Client: One tyrosine stands out on this target, a tetratricopeptide repeat protein from Adineta: it meets three residues of my nanobody's CDR3.

The target is: MGNYPKALSSHEKALEIRQQSLPPNHPNLAMSYNNIGLVYENMGNYSKARTFYEYAIQIGEQSLASNHPNLQNYRNNLEDVKNK

The starting nanobody is: QVQLVESGGGLVQAGGSLRLSCAVSGRTSSIKNMGWFRQAPGKEREFVAGIISSSGKTYVADSAKGRFTISRDNAKNSVYLQMDSLKPEDTALYYCAASDSIAGIFINRPSAYDYWGQGTQVTVSS

The predicted pose of the binder on its target:
């Protein structure tokens, strides 16, 4: 197992910084939420992983083309944990 | 784990004020966000106000802006909701909530919260 609490703390700090300086629909915020989701998935917390992937998708749908590779990646991540 | 106990609800006349308290116990150092939600009979639970533990930044629902203020007292492990200029529409069961994960701009979502209190009733008469 990796150092998931340290990875989580790092991604959370990045999210806080970005939210202070970026508009609420900025694609980098979507990426931050997706990264937090990945850490929760690796920790086996599928409920929180699902929640954070959904946050990434909501932002991505406001700022990215519907077929954008990043948005598709977030959707695939959500699907991978949706029934767990 | 984390336990949340609300208090301070009651009956108040329209235009009056009330202060709700939420006592927090257990692993309080893990908490990233806290919030207040409310639920009137036959309605879905709705966000009222939230506070980010690290920065103290607050968020208030449009229906409560200018009237309600969320605050915290880390020494007492408590979060408060000061409710001024109360209206009959504010009548509801008020819940305190807390989360181990950062919600950011989604602090208004019930899904952002891991722990919930039992609720305290607020009734505003005309």
């Amino acid at each position: 197992m990796g150092n998931y609490p340290k990875a989580l703390s790092s991604h959370e700090k990045a999210l806080e910084i970005r939210q202070q300086s970026l508009p609420p629909n900025h694609p980098n915020l979507a990426m931050s939420y997706n990264n937090i989701g990945l850490v929760y998935e690796n920790m086996g917390n599928y409920s929180k992983a699902r929640t954070f992937y959904e946050y990434a998708i909501q932002i991505g749908e406001q700022s990215l083309a519907s077929n954008h590779p990043n948005l598709q990646n977030y959707r695939n991540n959500l699907e991978d944990v949706k029934n767990k | 784990q984390v336990q949340l106990v609300e208090s301070g609800g009651g009956l108040v006349q329209a235009g009056g004020s009330l202060r709700l308290s939420c006592a927090v116990s257990g692993r309080t150092s893990s908490i990233k966000n806290m919030g207040w939600f409310r639920q009137a009979p036959g309605k879905e639970r709705e966000f009222v106000a939230g506070i980010i533990s690290s920065s103290g930044k607050t968020y208030v629902a449009d229906s409560a802006k200018g009237r309600f203020t969320i605050s915290r007292d880390n020494a007492k492990n408590s979060v408060y909701l000061q409710m001024d200029s109360l209206k009959p529409e504010d009548t509801a069961l008020y819940y305190c909530a807390a989360s181990d994960s950062i919600a950011g701009i989604f602090i208004n979502r019930p899904s952002a919260y891991d722990y919930w209190g039992q609720g305290t009733q607020v009734t505003v008469s005309s």

Consultant: That is the target's Tyr33, on a mostly helical surface. Numbering runs sequentially along each chain, without an antibody scheme. All structures and outcomes here are computed, so experiments might show something different.

Client: What about G104Y? The binder's Gly104 only grazes the target's Gln19 and Tyr33.

Consultant: The modelled interaction gets weaker. Tyrosine reaches the target's Leu15, Glu16 and Gln19, but binder residue 105 loses its backbone hydrogen bond to Tyr33, suggesting a displaced loop. The starting design remains the parent, the best so far.

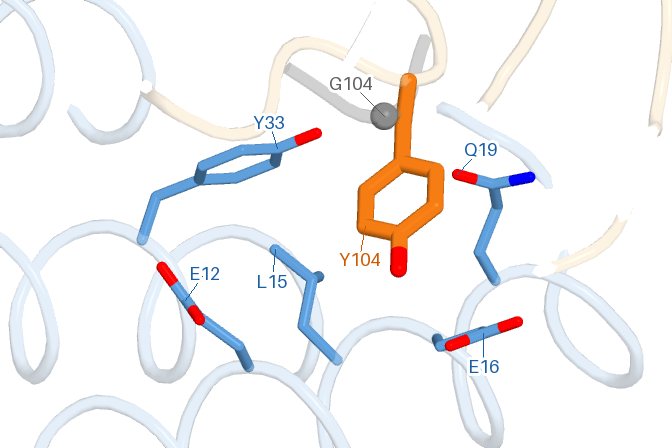
G104Y near target Leu15, Glu16, Gln19 and Tyr33, with the old side chain gray, the new orange and target residues blue. These views use one predicted model apiece and draw its polar contacts as dashes; a bond that most other predictions lack is treated as absent in the text.

Client: And S54L/S99V/I105K? Ser54 hydrogen-bonds to the target's Glu16, Ser99 brushes Lys48, and Ile105 lies against Gln19 and Pro24, its backbone bonded to Tyr33.

Consultant: A predicted loss, so all three are dropped. No reliable binding arrangement emerges, and no single replacement can be blamed.

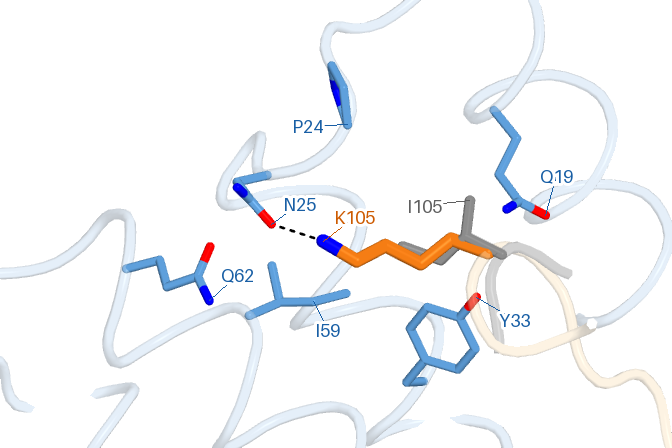
I105K near target Gln19, Pro24 and Tyr33.

Client: D114E, where the binder's aspartate forms a salt bridge with the target's Lys48?

Consultant: Predicted binding holds steady, and the parent stays. Glutamate keeps the bridge, so either length of acid seems to fit.

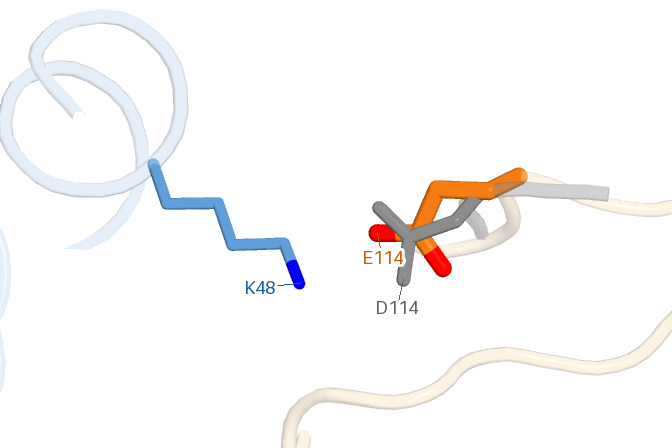
D114E beside target Lys48.

Client: S101Y? This serine nestles against the target's Tyr40, Lys48 and Phe52, hydrogen-bonding to the lysine.

Consultant: The modelled interface deteriorates, so serine stays. The complex cannot be placed with confidence; the ring is probably too large for this niche.

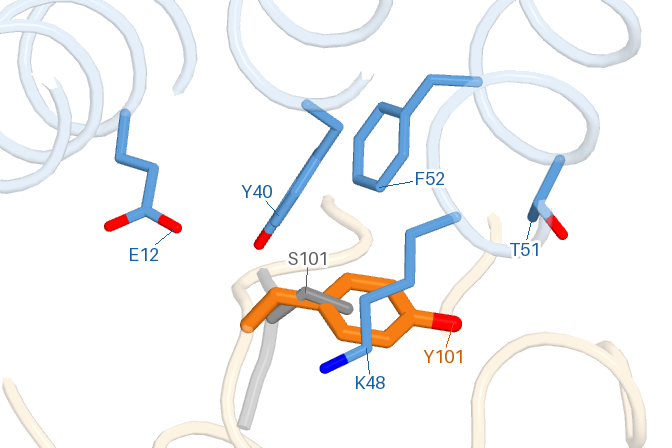
S101Y among target Tyr40, Lys48 and Phe52.

Client: I102F, where isoleucine rests on the target's Glu12 and Glu16?

Consultant: That is predicted to strengthen binding, and becomes the parent. Phenylalanine keeps both contacts and adds the target's Leu15, plausibly burying more nonpolar surface. The binder's Ile105 also settles against Tyr33, and its Ser55 takes over Ser54's bond to Glu16.

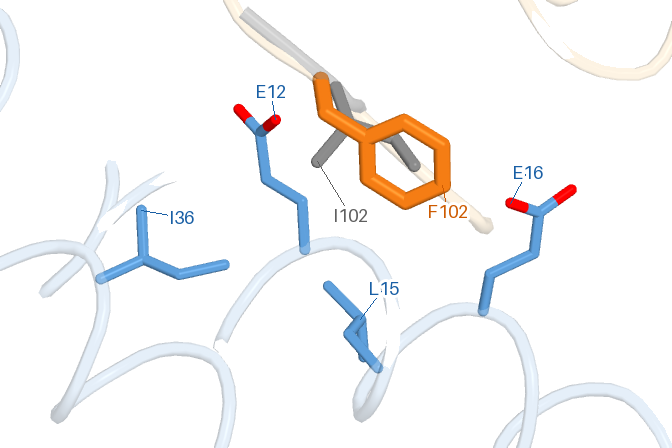
I102F beside target Glu12, Leu15 and Glu16.

Client: I105N? Ile105 now touches the target's Gln19, Pro24 and Tyr33, with backbone bonds to Gln19 and Tyr33.

Consultant: The modelled interaction is about the same, so the parent stands. Asparagine gives up packing with Pro24 and Tyr33 but retains both bonds, suggesting the backbone matters more here.

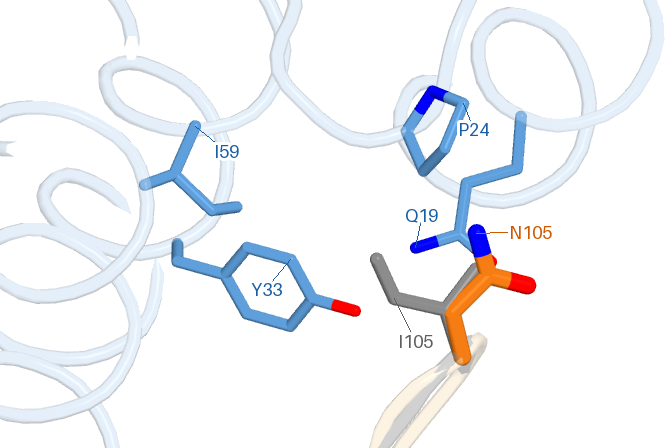
I105N near target Gln19, Pro24 and Tyr33.

Client: What about M34S/I105N/S111D? The binder's Met34 has no stable contact, Ile105 is as before, and Ser111 hydrogen-bonds to the target's Tyr55.

Consultant: The modelled interface improves, and all three enter the parent. Ser34 makes no lasting contact, and Asn105 behaves as before. Asp111 keeps the Tyr55 bond and adds packing there, despite the target's like-charged Glu54 nearby. The binder's Ser101 and Ala112 gain bonds to Tyr40 and Tyr55 respectively, while Ser55 loses its own to Glu16. Since I105N alone is neutral, the others probably contribute, but the credit cannot be divided.

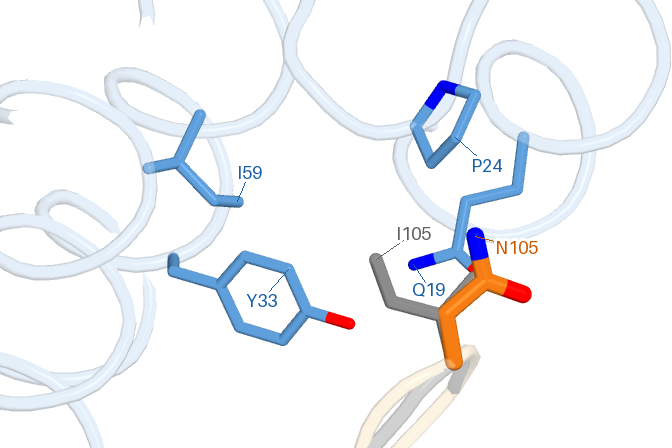
I105N, one of the three replacements, near target Gln19, Pro24 and Tyr33.

Client: S55N, where the CDR2 serine now just skims the target's Glu16?

Consultant: No clear predicted change, and it is not adopted. Asparagine hydrogen-bonds to Glu16, but the binder's Asp111 loses its packing with Tyr55, perhaps offsetting that.

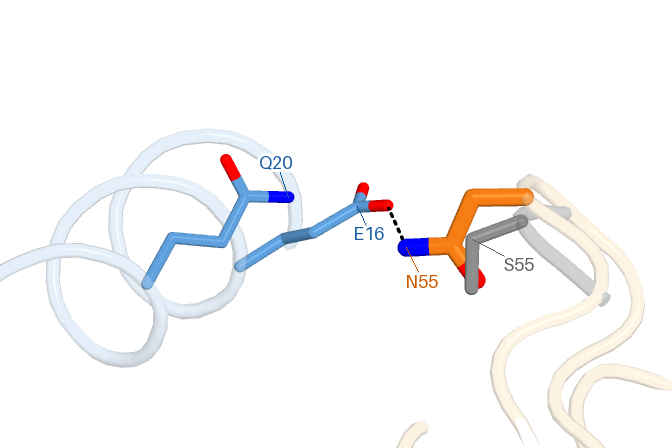
S55N near target Glu16 and Gln20.

Client: N108D, at a CDR3 asparagine with no lasting target contact?

Consultant: Predicted binding stays level, leaving the parent unchanged. Aspartate finds no partner either, and the binder's Ala112 loses its backbone bond to Tyr55 at no evident cost.

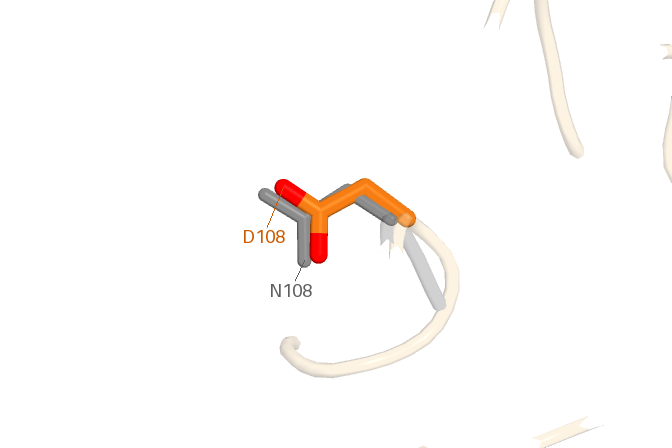
N108D, with no target residue close enough to draw.

Client: G104R, at the glycine beside the target's Gln19 and Tyr33?

Consultant: A large predicted loss, so glycine stays. No dependable pose appears. As with tyrosine, the loop may lack room for the side chain or need glycine's flexibility.

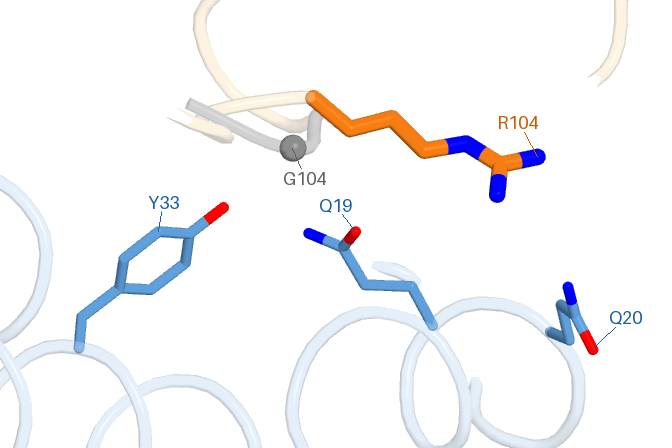
G104R near target Gln19, Gln20 and Tyr33.

Client: D100E? The binder's Asp100 makes only glancing contact with the target's Tyr40.

Consultant: The modelled interface is essentially as good, and the parent is retained. Glutamate makes no steady contact, so this position seems peripheral. The binder's Ser55 regains its Glu16 bond without apparent benefit.

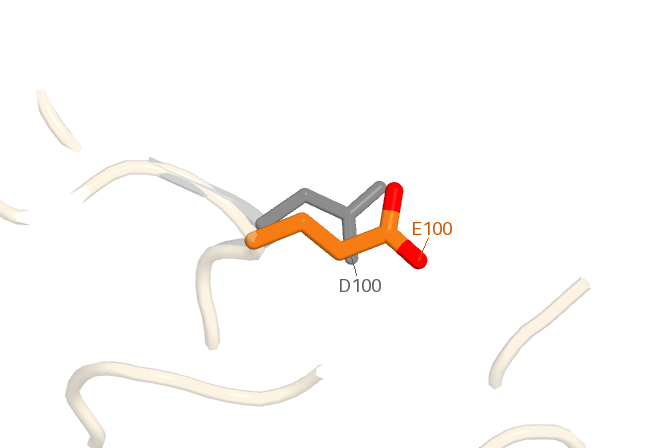
D100E, with no target residue within drawing range.

Client: N33Q, in the binder's CDR1, where asparagine has no stable hold on the target?

Consultant: The modelled interaction gets stronger, making this the new parent. Glutamine has no stable contact either, so the contacts do not explain the gain.

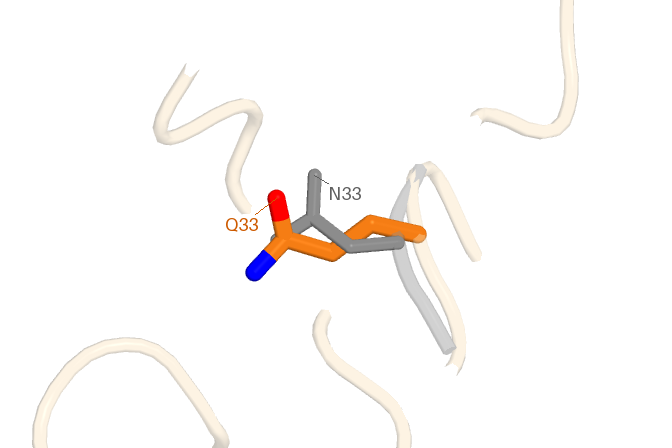
N33Q, with no target residue near enough to show.

Client: F106Y? Phe106 sits against the target's Tyr33, Tyr55, Gln58 and Ile59.

Consultant: Neither a predicted gain nor a loss, so phenylalanine stays. Tyrosine keeps all those contacts except Gln58; the shared ring likely does the work.

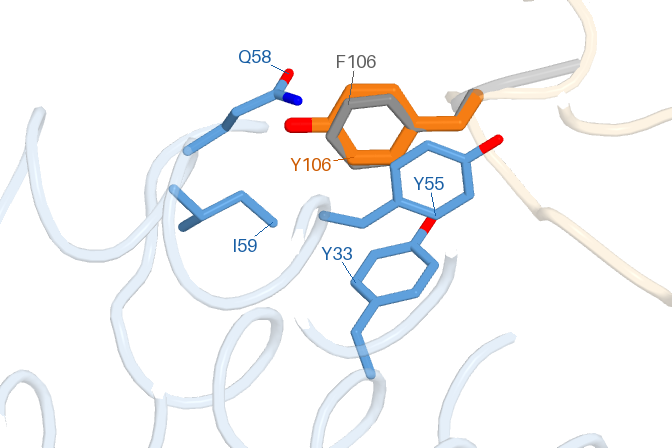
F106Y among target Tyr33, Tyr55, Gln58 and Ile59.

Client: I52R, where the CDR2 isoleucine has no consistent target contact?

Consultant: That is predicted to weaken binding, and is discarded. Arginine lies along the target's Glu12 and Glu16, forming a salt bridge with the latter. However, the binder's Phe102 loses Leu15 and Glu16, and Ser101 its bond to Tyr40. Arginine may crowd out the ring, costing more than the new contacts repay.

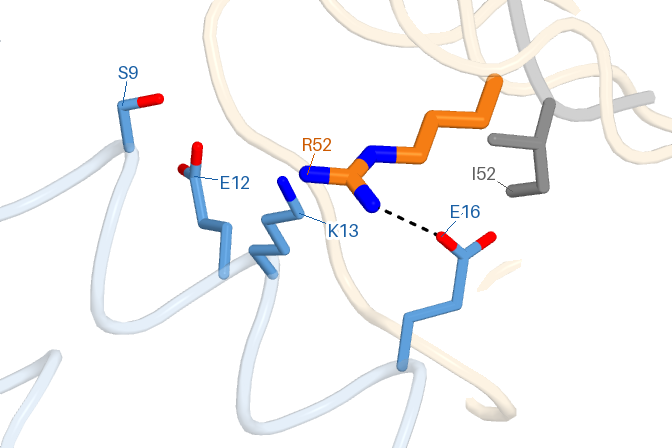
I52R near target Glu12, Lys13 and Glu16.

Client: A112S, where the binder's alanine lightly touches the target's Tyr55?

Consultant: The modelled interaction hardly moves, and the parent carries on. Serine touches Tyr55 just as lightly, its hydroxyl apparently adding nothing.

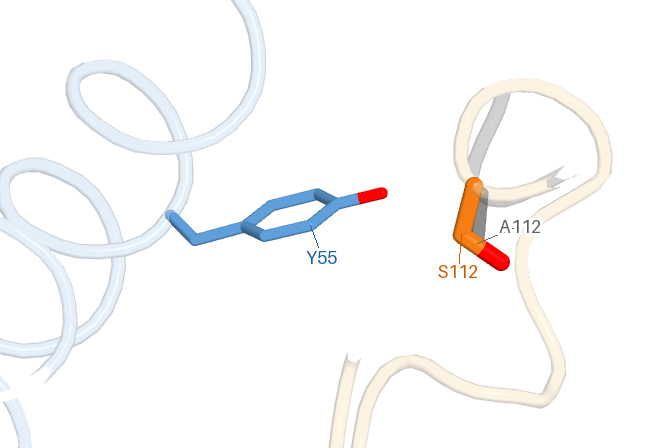
A112S beside target Tyr55.

Client: G104L, again at the glycine grazing the target's Gln19 and Tyr33?

Consultant: The modelled interface deteriorates sharply, so glycine remains. Leucine contacts Glu16 and Gln19 and bonds to Tyr33 through its backbone. Meanwhile the binder's Ala103 trades its Tyr33 bond for packing with Phe52 and Tyr55, Phe102 loses Leu15, and Ser101 loses its Tyr40 bond. Aromatic, charged and aliphatic replacements all do worse, suggesting the loop's shape depends on glycine.

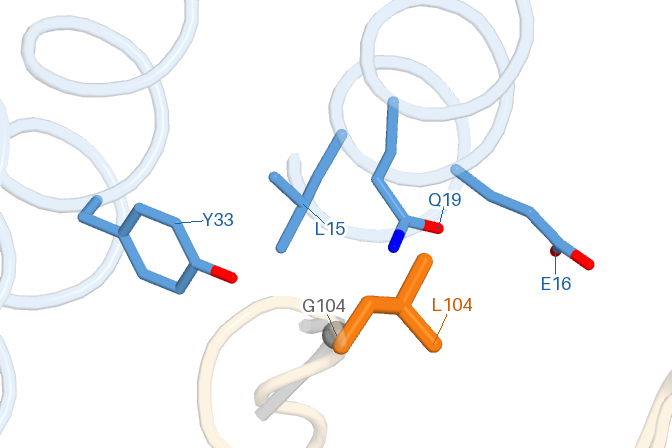
G104L near target Leu15, Glu16, Gln19 and Tyr33.

Client: D114I, at the aspartate paired with the target's Lys48?

Consultant: The modelled interaction gets weaker, and aspartate is kept. Isoleucine makes no steady contact. The binder's Asp100 picks up a bridge to Lys48, apparently not enough, and Asp111 loses its Tyr55 packing. Since glutamate is tolerated, the charge at 114 probably matters.

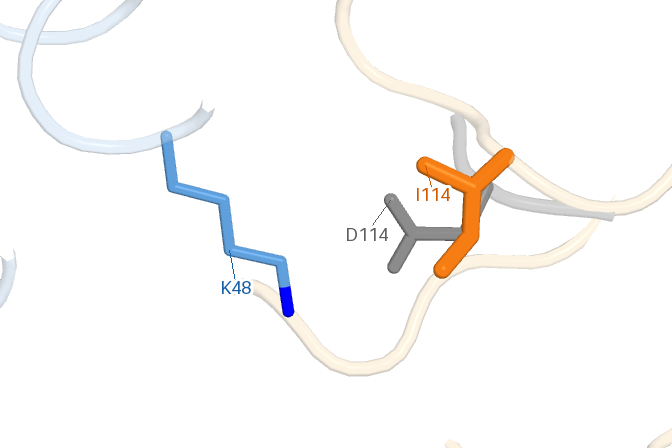
D114I near target Lys48.

Client: F102Y, where the ring covers the target's Glu12, Leu15 and Glu16?

Consultant: Predicted binding is much the same, so the parent stays. Tyrosine preserves those contacts and adds a hydrogen bond to the target's Gln19, which may merely replace bonds to water.

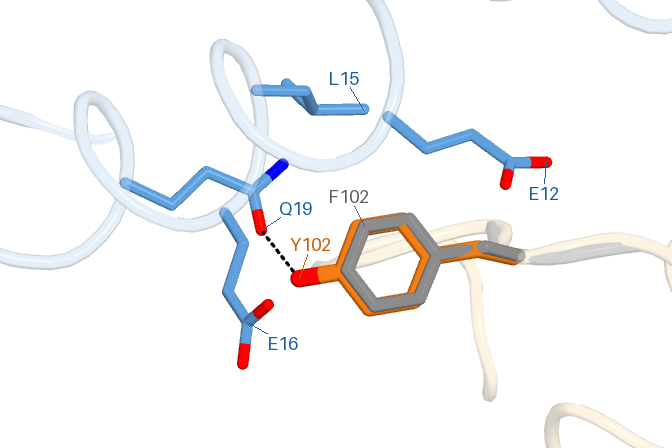
F102Y beside target Glu12, Leu15, Glu16 and Gln19.

Client: Which design is best overall?

Consultant: The one carrying N33Q/M34S/I102F/I105N/S111D, with a large predicted gain over the start and a confidently modelled interface.

Its sequence is: QVQLVESGGGLVQAGGSLRLSCAVSGRTSSIKQSGWFRQAPGKEREFVAGIISSSGKTYVADSAKGRFTISRDNAKNSVYLQMDSLKPEDTALYYCAASDSFAGNFINRPDAYDYWGQGTQVTVSS

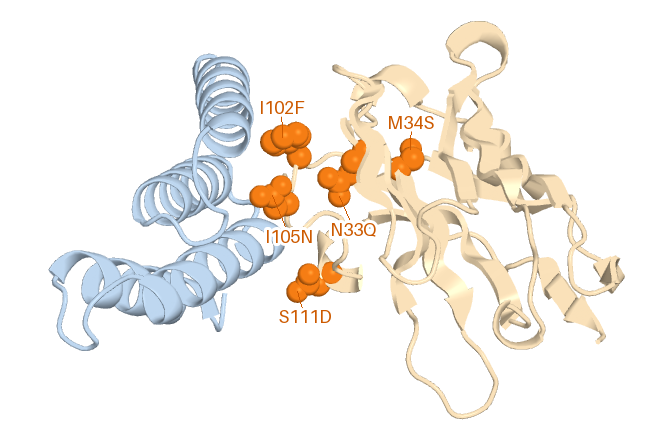
The final complex, with the target pale blue, the binder pale orange and side chains that differ from the start as orange spheres.

Client: So what does this target want from a binder?

Consultant: The predictions favor an interface carried mainly by CDR3, with aromatic rings at binder positions 102, over the target's Glu12, Leu15 and Glu16, and 106, against Tyr33, Tyr55 and Ile59. Phenylalanine or tyrosine serves at either. They also favor a small polar residue at 101, glycine at 104, and an acid at 114 facing Lys48. The backbones at 103 and 105 bond to the target's Tyr33, with isoleucine or asparagine acceptable at 105. The binder's Lys32, Arg109 and Asp111 engage Glu12, Gln58 and Tyr55 respectively, though none is tested alone.

The predictions argue against bulk at 101 or 104, arginine at 52, and losing the charge at 114. An extra hydrogen bond or salt bridge is no guarantee of predicted gain, especially when it disturbs the contacts CDR3 already makes.